# Sequence edits in a nanobody against a Rieske domain-containing protein

Target, a Rieske domain-containing protein from Gammaproteobacteria: MSDQRIVFSEDLQDGELRAIEHEGLHLLISRVAGQYFVTDNLCSHGRVLLSKGKLRGQHIICPLHGARFDVTTGQCLSGPTQQPLKTYPTERSTGELTILLEADESL

Starting nanobody, numbered sequentially: QVQLVESGGGLVQAEGSLRLSCLVSGDYSYNSWMGWYRQAPGKQREFVARITSGGSTKYADSVRGRFTISKDNSKKTLYLQMGSLQPEDTAVYYCRLLSARSYWGQGTQVTVSS

This is the structural model for those sequences.
Amino acid sequence: MSDQRIVFSEDLQDGELRAIEHEGLHLLISRVAGQYFVTDNLCSHGRVLLSKGKLRGQHIICPLHGARFDVTTGQCLSGPTQQPLKTYPTERSTGELTILLEADESL
Amino acid sequence: QVQLVESGGGLVQAEGSLRLSCLVSGDYSYNSWMGWYRQAPGKQREFVARITSGGSTKYADSVRGRFTISKDNSKKTLYLQMGSLQPEDTAVYYCRLLSARSYWGQGTQVTVSS
Repeated sequence: MSDQRIVFSEDLQDGELRAIEHEGLHLLISRVAGQYFVTDNLCSHGRVLLSKGKLRGQHIICPLHGARFDVTTGQCLSGPTQQPLKTYPTERSTGELTILLEADESL
Repeated sequence: QVQLVESGGGLVQAEGSLRLSCLVSGDYSYNSWMGWYRQAPGKQREFVARITSGGSTKYADSVRGRFTISKDNSKKTLYLQMGSLQPEDTAVYYCRLLSARSYWGQGTQVTVSS
């Protein structure tokens, strides 16, 4: 069973990103305007890591075919498909970022 | 500290409509999911709808096609547009914000009369 939460030590500046792997799950952590955002790190157009691309403002550009995603919403802004990235809820506390991988509060 | 305040509840006749609002205040991540739950007297709180930070929605089967969840990040407000209301929709409706823990509002009463 995969862990439902993971913890990341906050050490990014605005414009920085970090890749995390957890039990086969590939996550992208981005810091934009003082806020952290977490999405899938695999490009929805192919099996390439978005973290290998460049974060420009709140947009990340996939290095394979140049697809552009908004890391704050997961929206695909350009590329051969409109499939968005999955986003993950987070909470900040005392220099840490907790990332919820699977909501377990359904009935 | 995050606070959620629901509004827009009230008494409405069957087949009527209401729009619920939930204002979020405090320091929260826009990377949160938000949702609506409801609790009728003597019953457990049940899921109604949720919206992810990316805008993906999910609905309970009992409300699909009648209710619409939406949000406006610039106003820090979550909405539930409720149409074709029936007496069984009578409940206290709660707003939820899910970061890595849940935050709940104090609820707004919706009463649907026949």

All structures and outcomes were computed predictions, and none was tested by experiment.

Design 1. The edit Y30→V replaced a CDR1 tyrosine that only grazed target Q35. The variant's affinity was estimated to be higher than that of the starting nanobody. V30 packed on target F37, binder S29 gained a hydrogen bond to the backbone of target T90, and binder R50 packed on target E105. Binder N31 switched a hydrogen bond from the backbone of target Y88 to that of Y36. The compact, nonpolar valine probably fitted against the aromatic ring better than tyrosine did. This design became the parent sequence, the best so far and the basis for further edits.

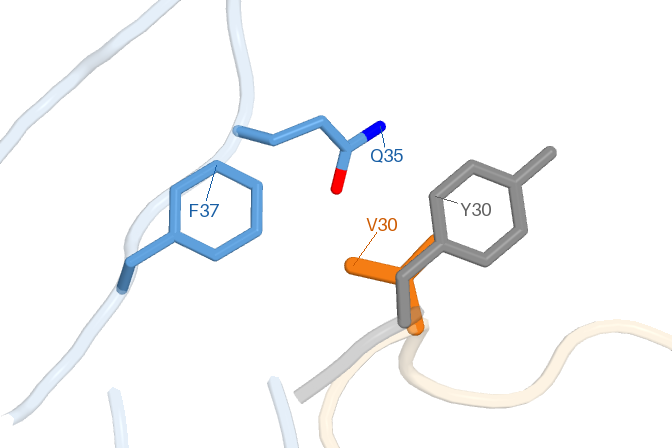
Y30→V near target Q35 and F37, with the old side chain in gray, the new one in orange and target residues in blue. Dashes in these pictures mark polar contacts in a single prediction; a bond that most other predictions lack is treated as absent in the text.

Design 2. Y103→D replaced a CDR3 tyrosine that hydrogen-bonded to target E91. Modelling suggested that the edit greatly hindered recognition of the target. No reliable binding pose emerged. Aspartate probably removed a hydrogen-bond donor while bringing a negative charge toward the glutamate.

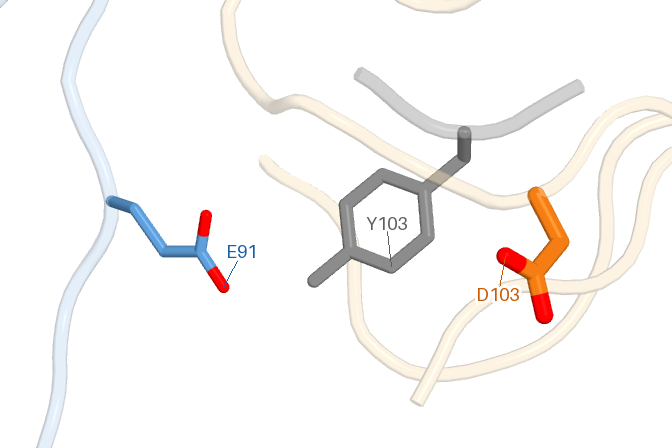
Y103→D near target E91, with the variant laid onto the earlier design's pose.

Design 3. V30→Y, W33→Y and A100→I were combined. V30 had packed on target F37 and W33 on target P89 and E105, while A100 had packed on target T98 and hydrogen-bonded through its backbone to target R5. Taken together, the edits were predicted to strongly disfavor binding. The nanobody could not be placed with confidence. Reversing the valine edit or crowding position 100 may have contributed, but the effects were not separable.

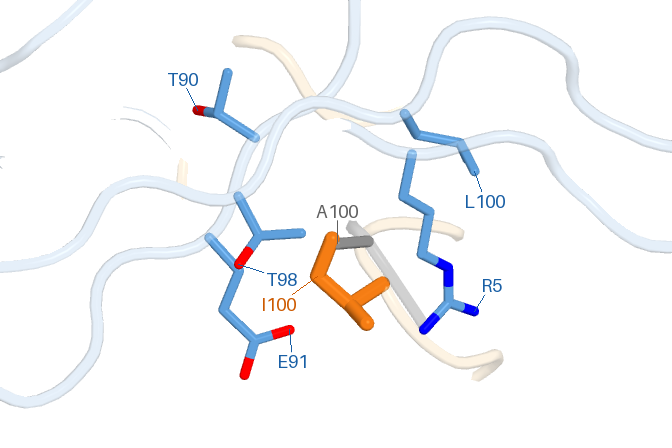
A100→I near target R5, E91, T98 and L100.

Design 4. R50→Y removed a CDR2 arginine that packed on target E105 and formed a salt bridge with it. In the model, the edit appeared to impair binding severely. The geometry of the complex was uncertain. A neutral tyrosine could not have kept the charge pairing, which plausibly accounted for the decline.

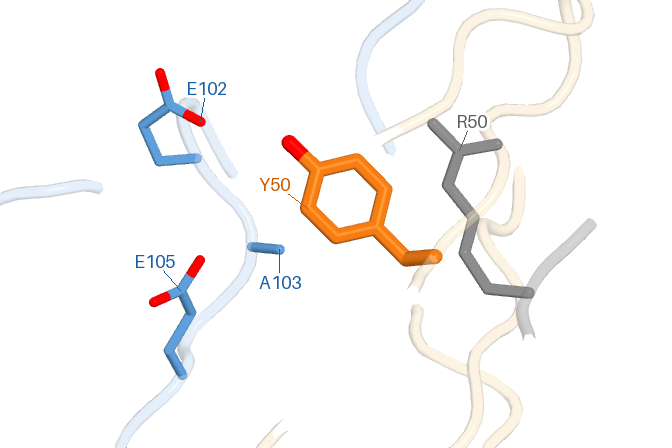
R50→Y near target E102, A103 and E105.

Design 5. W33→Y, L98→E and S99→T were evaluated together. W33 had rested on target P89 and E105, L98 had packed on target L100, and S99 had packed on and hydrogen-bonded to target E91. The resulting nanobody was predicted to be a far looser binder than the parent sequence. Its contacts could not be assigned. A charge placed against the target's leucine was a plausible cause, although L98→E was not tested alone.

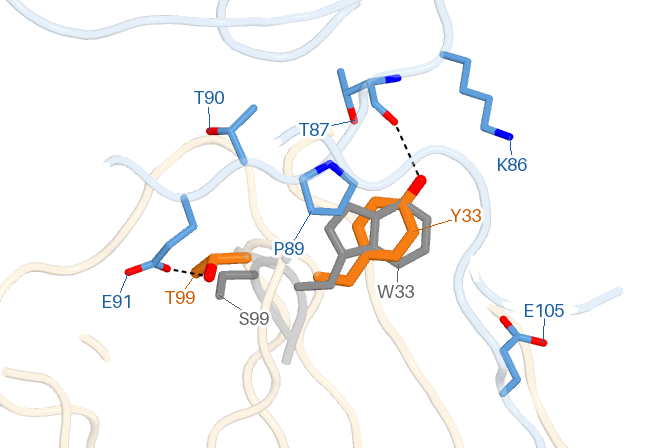
S99→T and W33→Y near target T87, P89, E91 and E105.

Design 6. W33→L replaced the CDR1 indole that lay against target P89 and E105. The variant's affinity was estimated to be far lower than that of the parent sequence. No dependable pose was obtained. Aromatic rings stack well on proline, and leucine probably could not supply an equivalent flat surface.

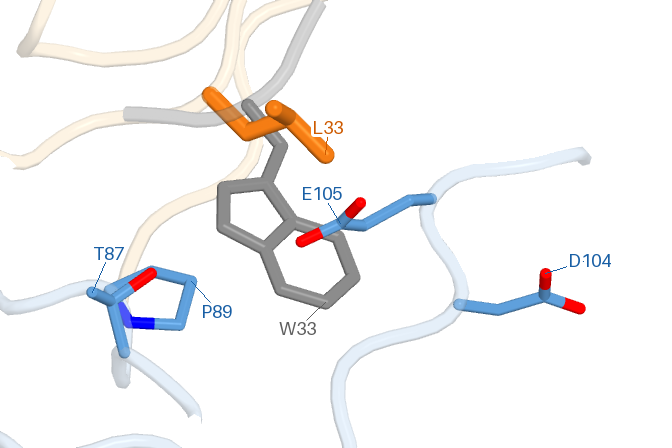
W33→L near target T87, P89, D104 and E105.

Design 7. A100→S added a hydroxyl to the CDR3 alanine that packed on target T98 and whose backbone bonded to target R5. Modelling suggested that the edit hindered recognition, though less drastically than the edit in design 6. The binding mode was unresolved. Because serine could in principle make the same backbone bond, the cost may have come from burying a polar group where a methyl had sufficed.

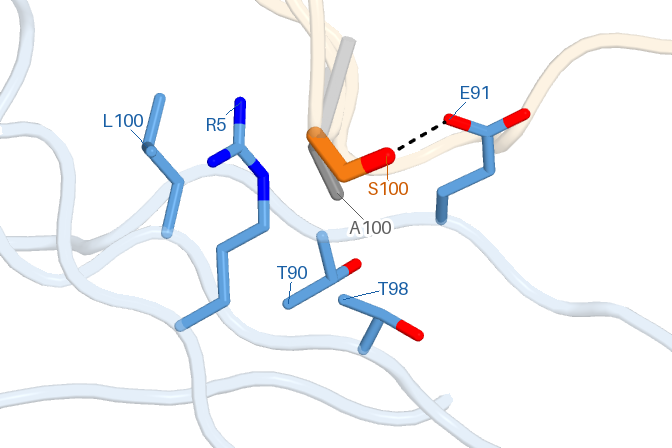
A100→S near target R5, E91, T98 and L100.

Design 8. G54→F, S99→T and A100→S were introduced together. G54 in CDR2 had only brushed target T73, whereas S99 had engaged target E91, and A100 target R5 and T98. As a set, the edits were predicted to disfavor binding heavily. The model did not settle on a trustworthy complex. A100→S had already been unfavorable alone, and a bulky ring in place of a loop glycine may have added strain, but the individual contributions were unknown.

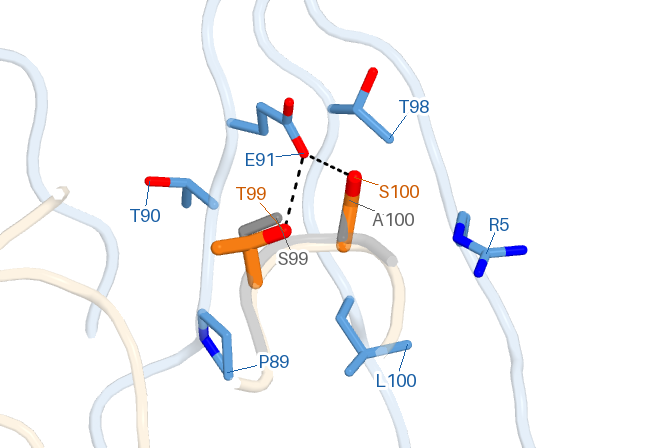
A100→S and S99→T near target R5, P89, E91 and T98.

Design 9. S99→L replaced the CDR3 serine that packed on and hydrogen-bonded to target E91. The edit appeared to sharply impair modelled binding. The variant's position on the target was uncertain. Leucine offered no hydroxyl to the carboxylate and was probably too large for the site.

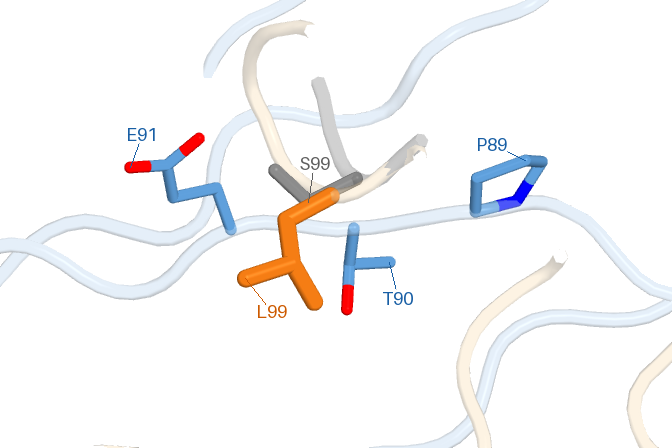
S99→L near target P89, T90 and E91, with the variant laid onto the earlier design's pose.

Design 10. W33→Y, S56→I and S99→T were evaluated together. W33 had packed on target P89 and E105, S56 in CDR2 had made no lasting contact, and S99 had packed on and bonded to target E91. The resulting nanobody was predicted to be a tighter binder than the parent sequence. Y33 stayed on target P89 and added a hydrogen bond to the backbone of T87, I56 packed on target P84, and T99 preserved the serine's contacts. Binder S53 also gained a hydrogen bond to target T87, and binder N31 a backbone-to-backbone bond with target T90. No edit could be credited alone, but design 5 had shared W33→Y and S99→T, so the contrast pointed to keeping L98, adding I56, or both. All three edits joined V30 in the parent sequence.

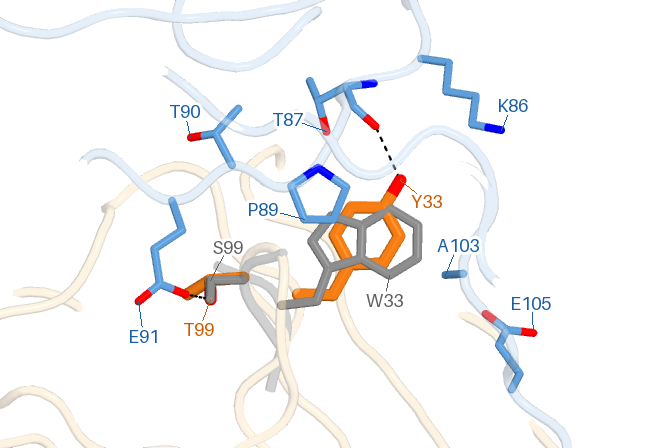
W33→Y and S99→T near target T87, P89, E91 and E105.

Design 11. V30→N, Y33→W and A100→L were combined. V30 had packed on target F37, Y33 had engaged target T87 and P89, and A100 had contacted target R5, E91 and T98. The variant's affinity was estimated to be far below that of the parent sequence. W33 and L100 kept their predecessors' contacts and packed more widely, and CDR2 gained hydrogen bonds to the backbone of target T73. However, N30 left target F37 and merely grazed T72, while binder S29 and N31 lost their bonds to target T90 and Y36, respectively. The added contacts apparently did not compensate for the disturbance of CDR1.

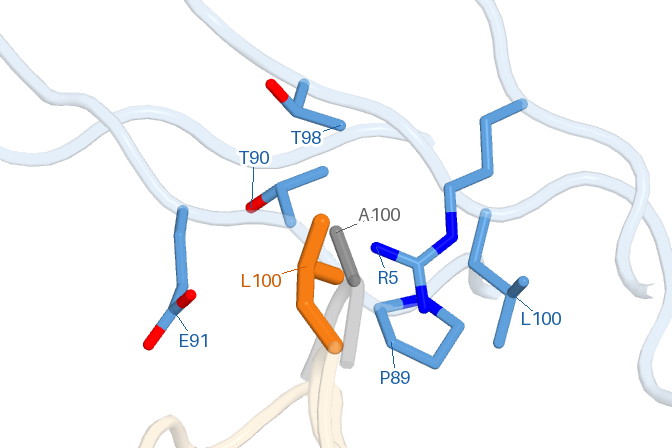
A100→L near target R5, P89, T90, E91 and T98.

Design 12. T99→D replaced the threonine that packed on and hydrogen-bonded to target E91. Modelling suggested that the edit severely hindered recognition. No credible pose was found. Aspartate is similar to threonine in size, so repulsion between carboxylates and loss of the hydroxyl donor were likelier causes than crowding.

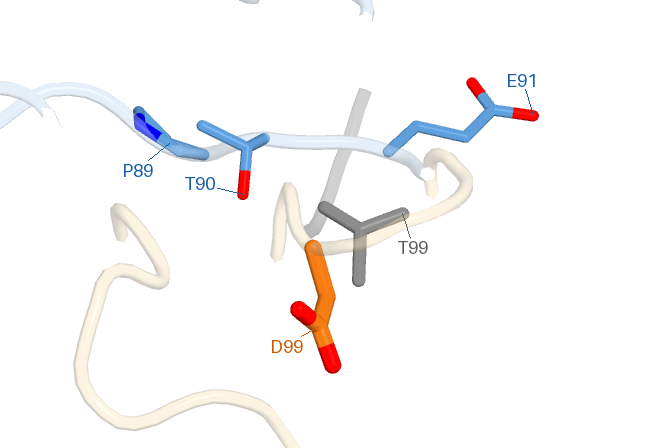
T99→D near target P89, T90 and E91.

Design 13. Y103→N changed the tyrosine that hydrogen-bonded to target E91. Taken on its own, the edit was predicted to strongly disfavor binding. The interface could not be modelled reliably. Since asparagine is neutral, charge alone could not explain both this result and design 2, and the reach or aromatic ring of tyrosine probably mattered.

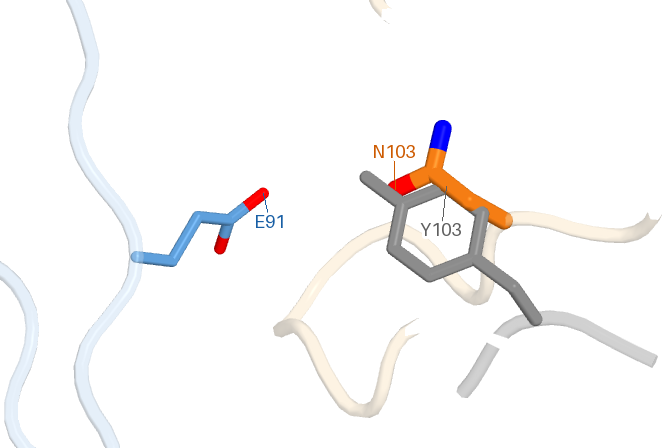
Y103→N near target E91.

Design 14. S32→Y enlarged a CDR1 residue that had only marginal contact with target P89. In the model, the edit appeared to improve binding greatly. The contact between Y32 and target P89 remained marginal. Binder V30 gained packing on target Q35, while binder S53 lost its bond to target T87 and binder T99 its packing on target E91. These changes did not explain so large a gain, although the ring may have supported the loop's conformation. Y32 was carried into the parent sequence.

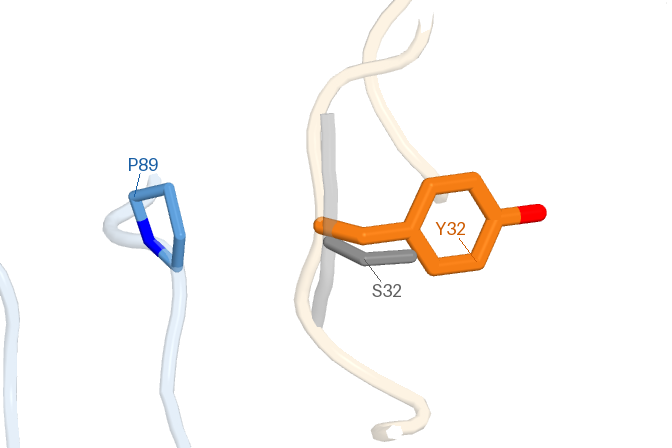
S32→Y near target P89.

Design 15. T52→L, G55→T and Y103→K were evaluated together. In the parent sequence, the original residues lightly touched target T87, Q75 and E91, respectively. The resulting nanobody was predicted to be a much looser binder. Its orientation on the target was undetermined, and the loss of such faint contacts did not account for the outcome. The edits may instead have altered the shape of CDR2 or CDR3.

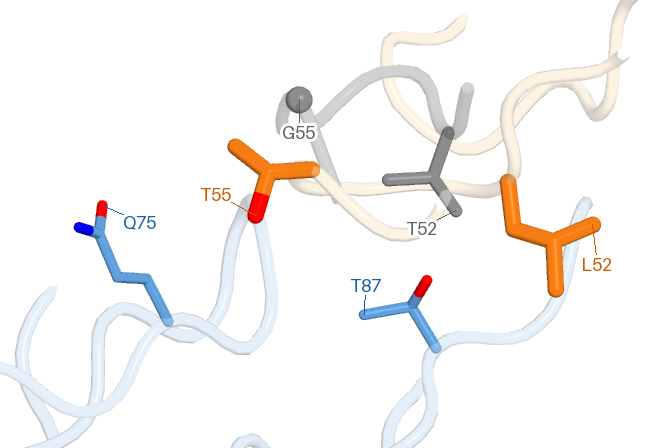
T52→L and G55→T near target Q75 and T87.

Design 16. T99→Y replaced the threonine that still hydrogen-bonded to target E91. The variant's affinity was estimated to be far lower than that of the parent sequence. No well-defined complex resulted. Tyrosine retained a hydroxyl, but its ring probably carried that group too far out and crowded the site.

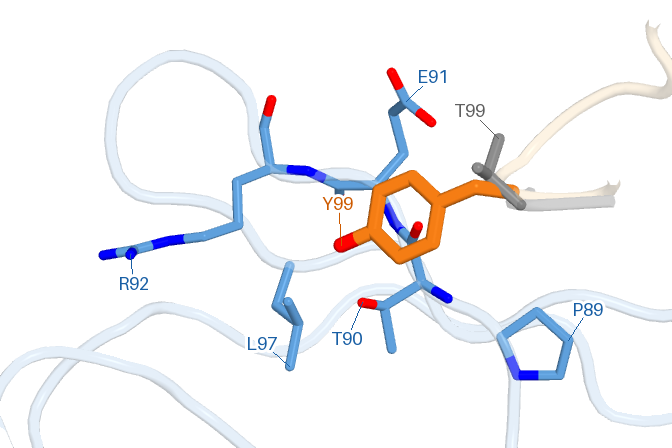
T99→Y near target P89, E91, R92 and L97, with the variant laid onto the earlier design's pose.

Design 17. V30→G, Y33→R and T99→S were combined. V30 had packed on target Q35 and F37, Y33 had engaged target T87 and P89, and T99 had bonded to target E91. Modelling suggested that the edits greatly hindered recognition. G30 bonded to target Q35 through its backbone but lost the valine's packing. R33 kept the tyrosine's contacts and formed a salt bridge with target E105, yet lay close to the like charge of target K86. S99 bonded to and packed on target E91. Binder N31 found new partners but lost its bond to target Y36, and binder S29 lost its bonds to target T90. As in design 11, a rearranged CDR1 was a likely cause, here possibly compounded by charge repulsion.

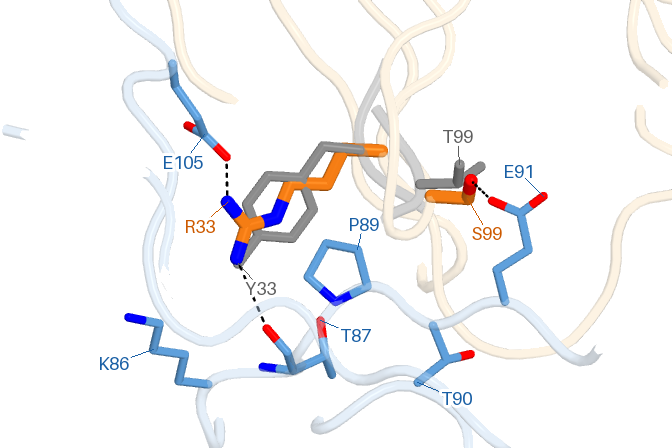
Y33→R and T99→S near target K86, T87, P89, E91 and E105.

Design 14 was the best overall, carrying Y30→V, S32→Y, W33→Y, S56→I and S99→T. Its interface was modelled with confidence, and it was predicted to bind far better than the starting nanobody.

Final sequence: QVQLVESGGGLVQAEGSLRLSCLVSGDYSVNYYMGWYRQAPGKQREFVARITSGGITKYADSVRGRFTISKDNSKKTLYLQMGSLQPEDTAVYYCRLLTARSYWGQGTQVTVSS

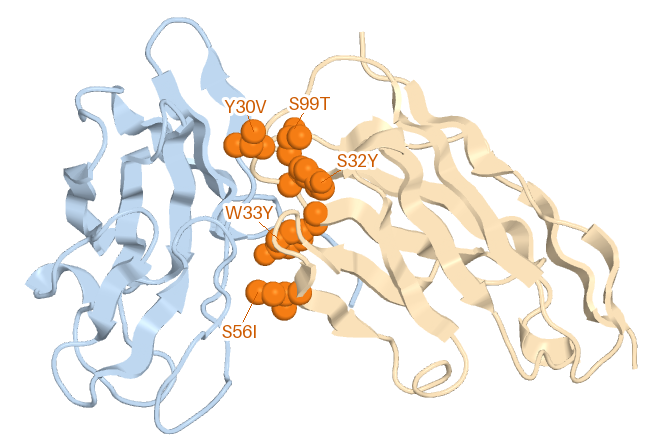
The whole final complex, with the target in pale blue, the binder in pale orange and side chains that differ from the start as orange spheres.

The predictions favored a CDR1 anchored by a compact nonpolar residue at position 30, against target Q35 and F37, and by hydrogen bonds from binder S29 and N31 to target T90 and from N31 to the backbone of target Y36. They also favored an aromatic residue at position 33, on target P89, and tyrosine at 32, whose role may have been indirect. In CDR2, the best design placed the nonpolar I56 on target G74, Q75 and P84, bonded the backbone of G54 to target Q75, and retained R50.

In CDR3, the favored arrangement had L98 on the nonpolar patch of target P89, L100 and A103, a small hydroxyl side chain at 99 for target E91, and alanine at 100, packed on target E91 and T98 with its backbone bonded to target R5. Binder R96 bonded to the backbone of target D104, and binder Y103 was best retained despite its faint final contact. The predictions disfavored acidic residues near target E91, bulky residues at 99 and serine at 100. Larger residues at 100, a charge at 98 and loss of valine at 30 also accompanied weaker predicted binding, although those edits were made only in combination with others.